Designing a nanobody against an IS110-like transposase domain

The surface covered here is built from several strands, a short helix and the loop after it, and it mixes nonpolar side chains with charged ones. It belongs to an IS110-like transposase N-terminal domain-containing protein from Sulfolobaceae. All structures are computer models, and all binding effects are predicted from them, not measured.

Target sequence: MKTPVAGINISKDKLIVYFQGKFYEFPNDKQGFEEVMPRGCKVGIKSTGVYHVNLAKYEVRVINPLVIKKFKDFRGKKSDKNDAKKLAELVVNM

Starting nanobody: QVQLQESGGGLVQSGGSLRLSCAASRNADEIQAAGWYRQAPGNQRELVASINLYNQPTYVDSVKGRFTISRDIAENTVYLQMNSLNPEDTAVYYCKGYVSSGGSYAYYWGKGTQVTVSS

The predicted pose of the binder on its target:
């Protein structure tokens, strides 16, 4: 069974998660992180928003925002959902 | 409004089993994460087991190996299978769920179900 893969974009008040083709929203607080940080899972996280997560106990790939911006759609559209999806897609190929 | 309802509590002899259910009301879209808590008379409500977005469970030490939390996405219901019950497990059990409904997300508590374990 492959380790689950998720993308998490940490915004000011929300954690936006892309997992298995669906988007989810959780509060940006301790309980919200507990719900969305899987054990033994590849997780793409946007590097600028990880304030209260102890990453040492998770297998996470923190991705620089410039990498996400470099590979975003040429339409120039930016959203927290699109970033979460891109984070998951980047981790799958690493 | 969204509601969570526990069921399956009752009186059981020591060593017995019970299965608790926590069902979301029909206007709820999905329970995305959940936990079971319990409160004995005179005590604070304490976490017993939780299940995250990925269906990965976490248990407190006192129930590991005896209790199993699970989530049935199709039934929009969270379960707590309780085996090898002892009198110290006597409490009101509450579910707390993170529930989506109509594009909104929030935590909700159920009203509780009594579990009584006789010696």
């Amino acid at each position: 069974m492959k380790t689950p893969v998720a993308g998490i974009n940490i915004s000011k008040d929300k954690l936006i998660v892309y997992f298995q083709g669906k988007f989810y929203e959780f509060p940006n607080d301790k309980q919200g992180f507990e719900e969305v940080m899987p054990r033994g899972c590849k997780v793409g996280i946007k590097s600028t928003g990880v304030y209260h997560v102890n990453l040492a106990k998770y297998e996470v790939r923190v991705i620089n925002p410039l990498v996400i911006k470099k590979f975003k759609d040429f339409r120039g559209k930016k959203s927290d959902k699109n970033d979460a999806k891109k984070l998951a897609e980047l981790v799958v190929n690493m | 409004q969204v509601q969570l309802q526990e069921s399956g509590g009752g009186l059981v002899q020591s060593g017995g089993s019970l299965r608790l259910s926590c069902a979301a009301s029909r206007n709820a879209d999905e329970i995305q994460a959940a936990g079971w808590y319990r409160q004995a008379p005179g005590n604070q409500r304490e976490l017993v087991a939780s299940i995250n977005l990925y269906n990965q469970p976490t248990y407190v030490d006192s129930v590991k190996g005896r209790f199993t939390i699970s989530r049935d996405i199709a039934e929009n219901t969270v379960y707590l299978q309780m085996n090898s019950l002892n009198p110290e497990d006597t409490a009101v059990y509450y579910c707390k769920g993170y529930v989506s409904s109509g594009g909104s997300y929030a935590y909700y508590w159920g009203k509780g179900t009594q579990v009584t374990v006789s010696s």

Numbering runs sequentially along each chain, without an antibody scheme. In the starting model, the binder's CDR1 lies by target Lys22, Tyr24 and Glu35. CDR2 covers nonpolar strand residues and the stretch from Glu35 to Arg39, while CDR3 meets Glu25 to Pro27, Gln31 and Glu35. Every substitution is in the binder and is made on the template, the best design so far.

Design 1. Y54F yields a binder predicted to grip the target about as firmly as the template. In CDR2, Tyr54 packs against target Ala6, Phe19, Val36 and Pro38 and hydrogen-bonds to the Val36 backbone. Phenylalanine keeps the packing without that bond, and binder Leu53 loses touch with target Val17. The ring seems to matter more than the hydroxyl. The template is unchanged.

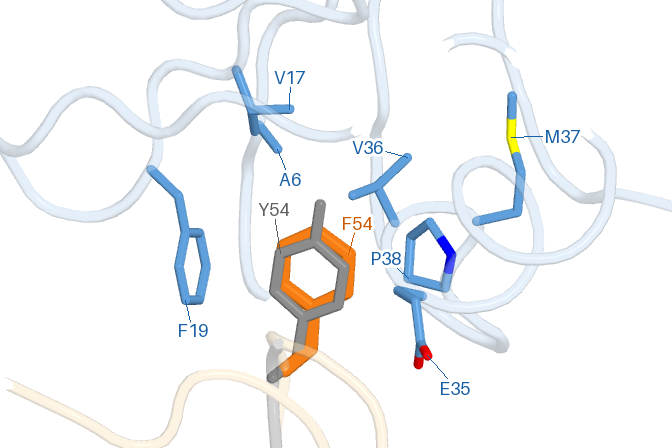
Y54F near target Phe19, Val36 and Pro38, with the old side chain gray, the new one orange and target residues blue. Each close-up shows one of several predicted models, with close polar atoms joined by dashes; the description keeps to bonds found in a majority of the models.

Design 2. For Q56N, the predicted binding outlook is neutral. The shorter amide, also in CDR2, keeps its packing and hydrogen bond with target Arg39 but no longer reaches Pro38. Binder Asn52 and Tyr54 gain contacts with target Met37, which may compensate. Gln56 stays.

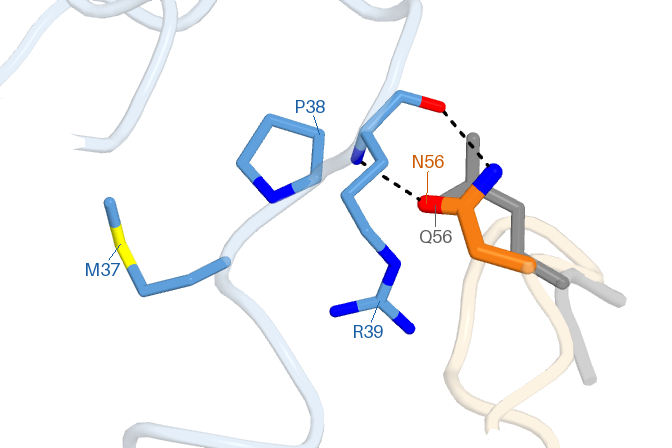
Q56N beside target Met37, Pro38 and Arg39.

Design 3. Q56E may make the binder more potent than the template, by prediction. Glutamate retains glutamine's contacts with target Pro38 and Arg39, adds a hydrogen bond to the Gly40 backbone, and bonds to Arg39 through its own backbone. A carboxylate plausibly suits a loop offering backbone NH groups and a nearby positive charge. This design becomes the template.

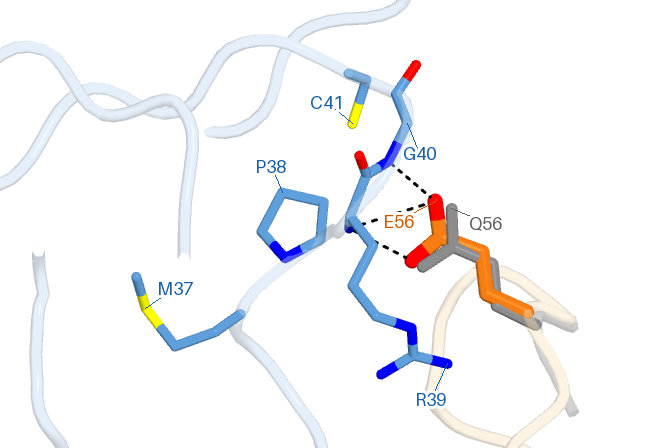
Q56E beside the target loop from Met37 to Cys41.

Design 4. A33N+E56T+Y105K is predicted to weaken affinity greatly. In the template, Ala33 of CDR1 rests on target Glu35, Glu56 holds the loop, and Tyr105 of CDR3 lies against target Glu25. The variant cannot be placed reliably on the target, so its contacts are unknown and no single substitution can be blamed. None is kept.

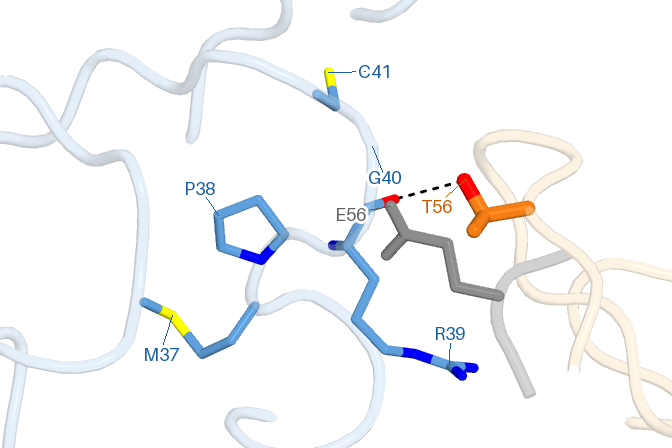
E56T beside target Pro38, Arg39 and Gly40.

Design 5. K96E yields a binder expected to hold the target far less firmly. Lys96 in CDR3 hydrogen-bonds to target Gln31, and the variant has no dependable modelled complex. Reversing the charge may both cost that bond and bring repulsion from the helix carrying target Glu34 and Glu35. Lys96 stays.

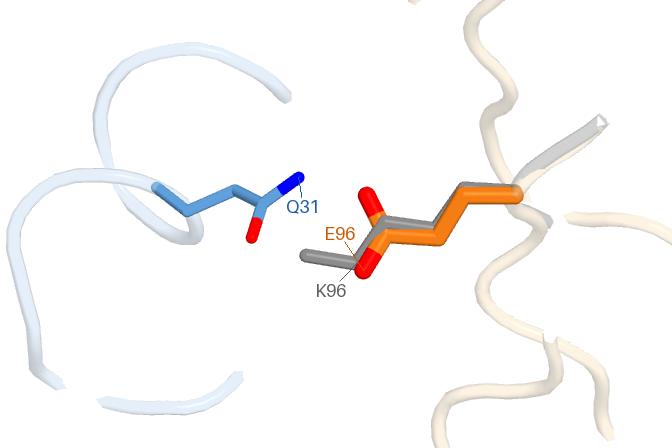
K96E laid onto the template's pose, near target Gln31.

Design 6. For A33S+E56L+Y107T, the predicted outlook is strongly negative. Tyr107 in CDR3 packs against target Pro27 and Gln31 and hydrogen-bonds to Glu35, a reach threonine probably lacks. Leucine cannot make Glu56's side-chain bonds, and serine adds polarity against target Glu35. With no trustworthy pose, these remain possibilities, and the template stands.

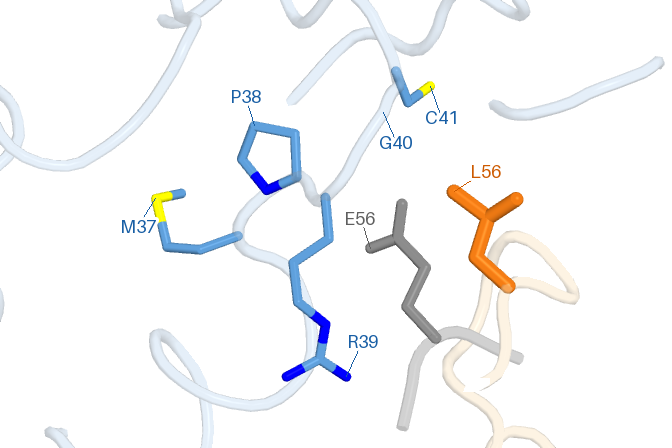
E56L beside target Pro38, Arg39 and Gly40.

Design 7. E56N+P57L+Y107K may, as modelled, render the binder less potent. Asn56 keeps contact with target Arg39 but gives up Pro38 and Gly40, while its neighbor Leu57 preserves proline's backbone bond to Arg39. Lys107 bonds to target Gln31 instead of Glu35. Binder Thr58, Lys96 and Tyr98 each lose a hydrogen bond, and new contacts with target Phe23, Glu35 and Met37 apparently fall short of compensating. The set is dropped.

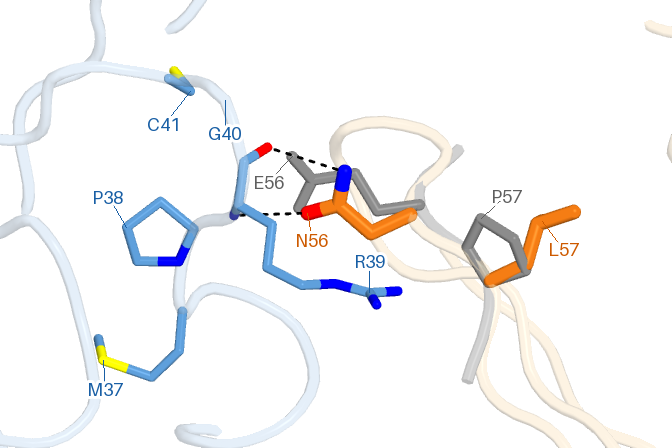
E56N+P57L along the target loop from Met37 to Cys41.

Design 8. Y54W is predicted to weaken affinity sharply. Tryptophan keeps most of tyrosine's packing and a bond to the target's Val36 backbone, trading Met37 for Val17 and Cys41. These contacts do not explain the drop, though the larger ring may fit with strain. Tyr54 stays.

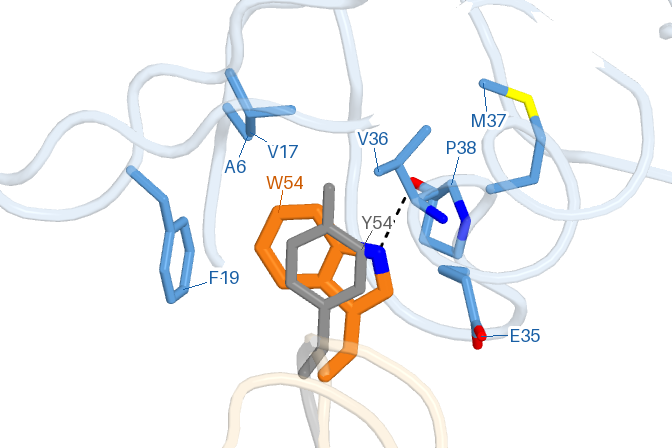
Y54W among target Ala6, Val17, Phe19, Val36 and Pro38.

Design 9. Q32Y yields a binder predicted to grip the target more firmly. Gln32 in CDR1 touches only target Tyr24, whereas tyrosine packs against both Tyr24 and Phe26. A broad ring is a plausible match for this aromatic patch. The design becomes the template.

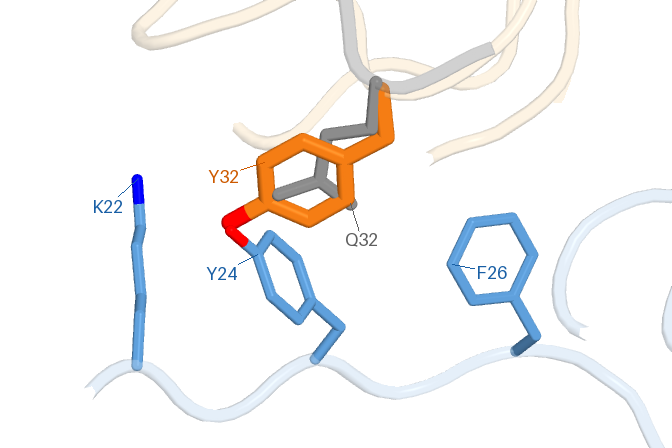
Q32Y near target Lys22, Tyr24 and Phe26.

Design 10. For Y32R, the computed outlook is strongly negative. Arginine replaces the ring lying on target Tyr24 and Phe26, and no convincing complex emerges. A flexible, charged side chain may cover the patch poorly, and target Lys22 could repel it. Tyr32 stays.

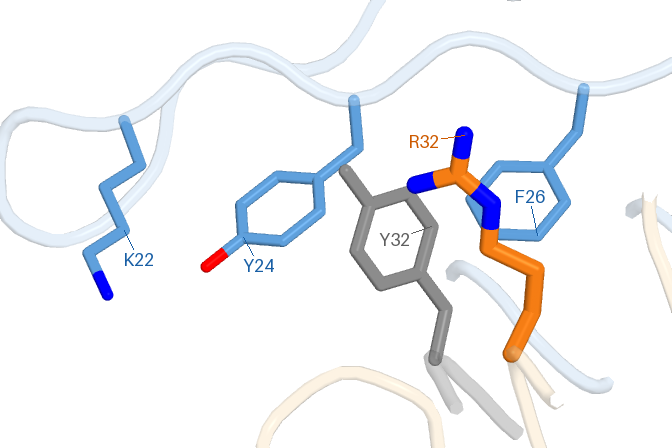
Y32R near target Lys22, Tyr24 and Phe26.

Design 11. Y54F+S100A+Y105R may make the binder more potent, according to the prediction. Phe54 gives up the bond to target Val36 and the Met37 contact but reaches Cys41 and Val43. In CDR3, position 100 has no stable contact before or after, and Arg105 only grazes target Glu25, where tyrosine packed.

Elsewhere, binder Leu53 gains target Val36, and binder Asn52 and Glu56 bond to the backbones of Met37 and Cys41, respectively. Some backbone-mediated bonds with target Arg39 and Glu25 disappear. CDR2 may be seated better, but Y54F alone was neutral on an earlier template, so the credit cannot be assigned. All three substitutions enter the template.

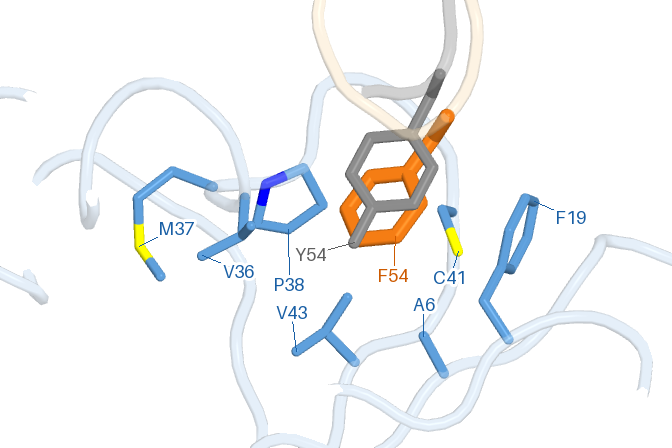
Y54F among target Ala6, Phe19, Val36, Pro38, Cys41 and Val43.

Design 12. L53F is expected to weaken affinity greatly. Leu53 in CDR2 packs against target Val17, Tyr24, Phe26 and Val36. Phenylalanine keeps the aromatic partners and the backbone bond to Glu35, but exchanges both valines for Phe19. Binder Tyr98 regains its bond to target Glu25, while binder Glu30 loses its salt bridge with target Lys22. The rigid ring probably fits less well and shifts its neighbors. Leu53 stays.

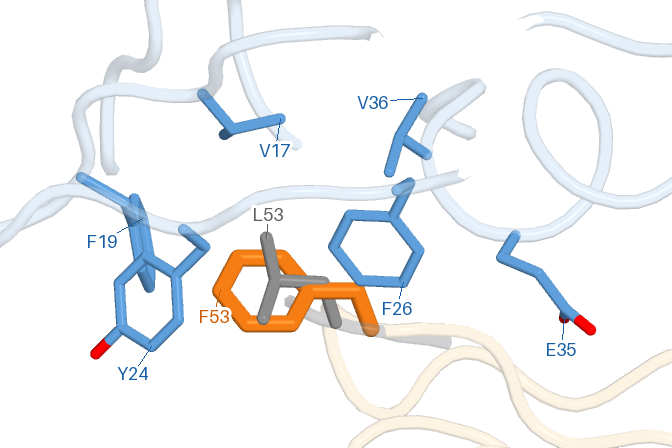
L53F among target Val17, Phe19, Tyr24, Phe26 and Val36.

Design 13. A33G+E56N+Y98F yields a binder predicted to hold the target much less firmly. It removes the methyl group resting on target Glu35, the carboxylate at the Arg39 loop, and the hydroxyl of a CDR3 ring packed on target Phe26 and Pro27. No reliable pose is available to separate these effects, and the template stands.

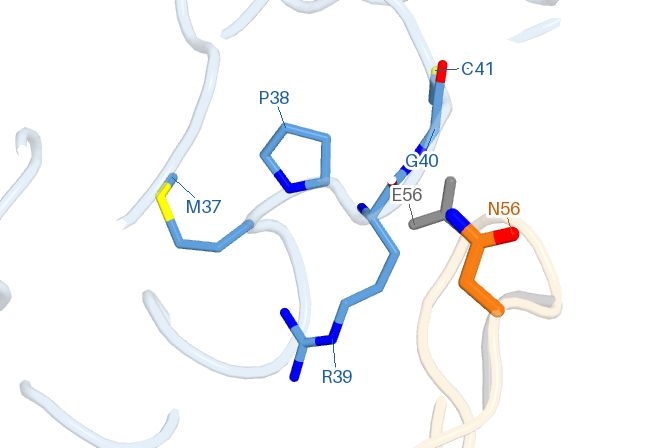
E56N laid onto the template's pose, beside target Arg39, Gly40 and Cys41.

Design 14. For Y107N, the predicted outlook is strongly negative. Tyr107 packs against target Gln31 while bonding to Glu35, and the variant has no credible placement. Asparagine can form hydrogen bonds but is probably too short to do both jobs. Tyr107 stays.

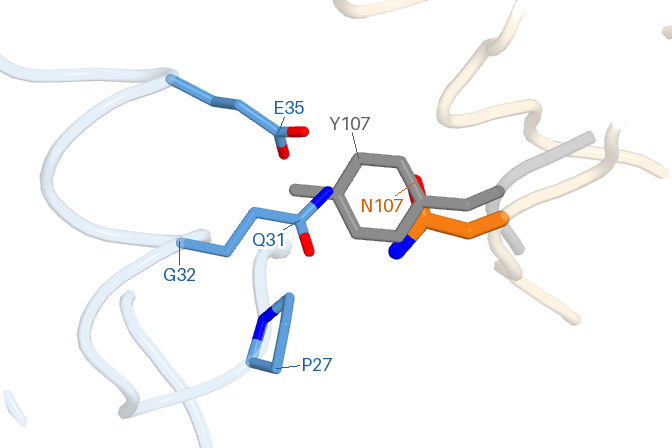
Y107N near target Pro27, Gln31 and Glu35.

Design 15. N52M+L53F+K96R may leave the binder far less potent, as computed. Methionine lacks the amide of Asn52, which lies on target Glu35 and bonds to the Met37 backbone, while arginine enlarges the partner of target Gln31. The pose is uncertain. L53F was very costly alone, so little is learned about the other substitutions. None is kept.

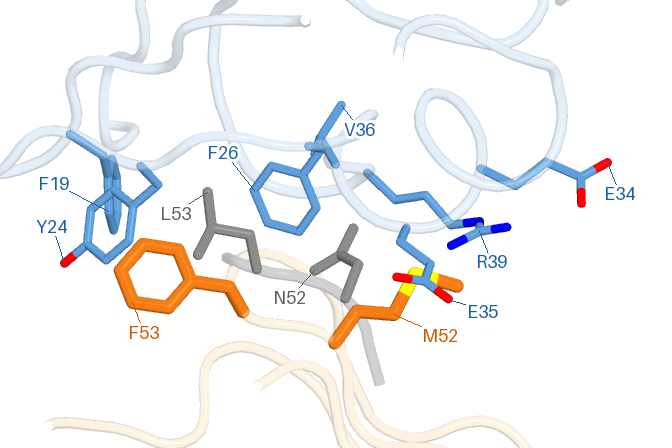
N52M+L53F near target Tyr24, Phe26, Glu35 and Val36.

Design 16. L53K+F54L+Y107T is predicted to weaken affinity severely. It puts a charge where leucine meets target Val17 and Val36, and removes the rings lying against target Phe19 and Gln31. Any of these could contribute, but the complex cannot be modelled with confidence. The template stands.

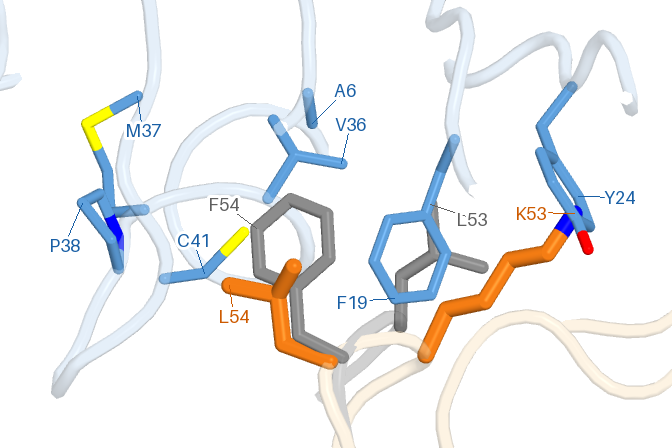
L53K+F54L laid onto the template's pose, near target Phe19, Tyr24 and Val36.

Design 17. Y32F yields a binder expected to grip the target less firmly. Both rings pack on target Tyr24 and Phe26, so local contacts do not explain the difference. Farther away, binder Leu53 loses target Val36, and Phe54 trades target Cys41 and Val43 for Met37, while binder Glu56 and Pro57 regain backbone bonds to target Arg39. The hydroxyl may indirectly influence how CDR2 sits. Tyr32 stays.

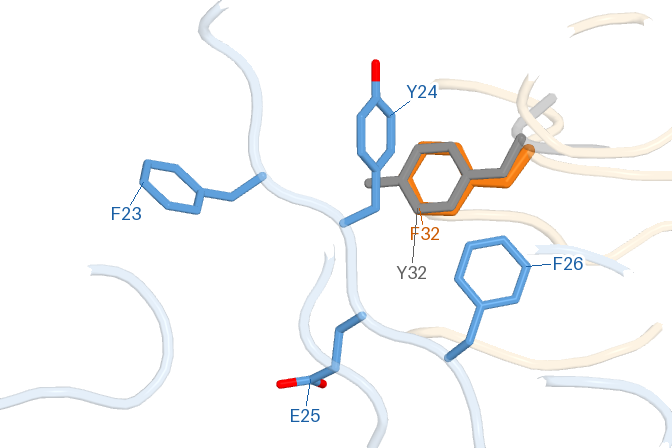
Y32F beside the target strand from Phe23 to Phe26.

The best design overall is design 11, which carries Q32Y+Y54F+Q56E+S100A+Y105R. It is predicted to bind far better than the starting nanobody, with a confidently modelled interface.

Final sequence: QVQLQESGGGLVQSGGSLRLSCAASRNADEIYAAGWYRQAPGNQRELVASINLFNEPTYVDSVKGRFTISRDIAENTVYLQMNSLNPEDTAVYYCKGYVASGGSRAYYWGKGTQVTVSS

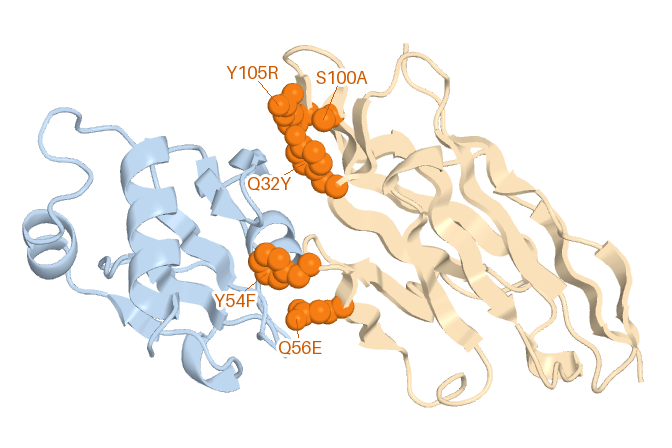
The whole final complex, with the target pale blue, the binder pale orange and side chains that differ from the start as orange spheres.

For this target, the predictions favor a closely fitted nonpolar center. Binder position 53 prefers leucine against target Val17, Tyr24, Phe26 and Val36. Position 54 suits phenylalanine or tyrosine against target Ala6, Phe19, Val36 and Pro38. Position 32 does best with tyrosine on the target's aromatic patch.

Around that center, they favor glutamate at binder position 56 for the target's Arg39 loop, lysine at 96 for target Gln31, and tyrosine at 107 to span target Gln31 and Glu35. Binder Glu30, Ala33, Asn52, Thr58 and Tyr98 also make contacts, but none is tested alone.

The predictions argue against larger side chains at 53 and 54, arginine or phenylalanine at 32, a negative charge at 96 and a short side chain at 107. Being nonpolar or touching more residues is not enough here, and shape appears to matter as much as chemistry.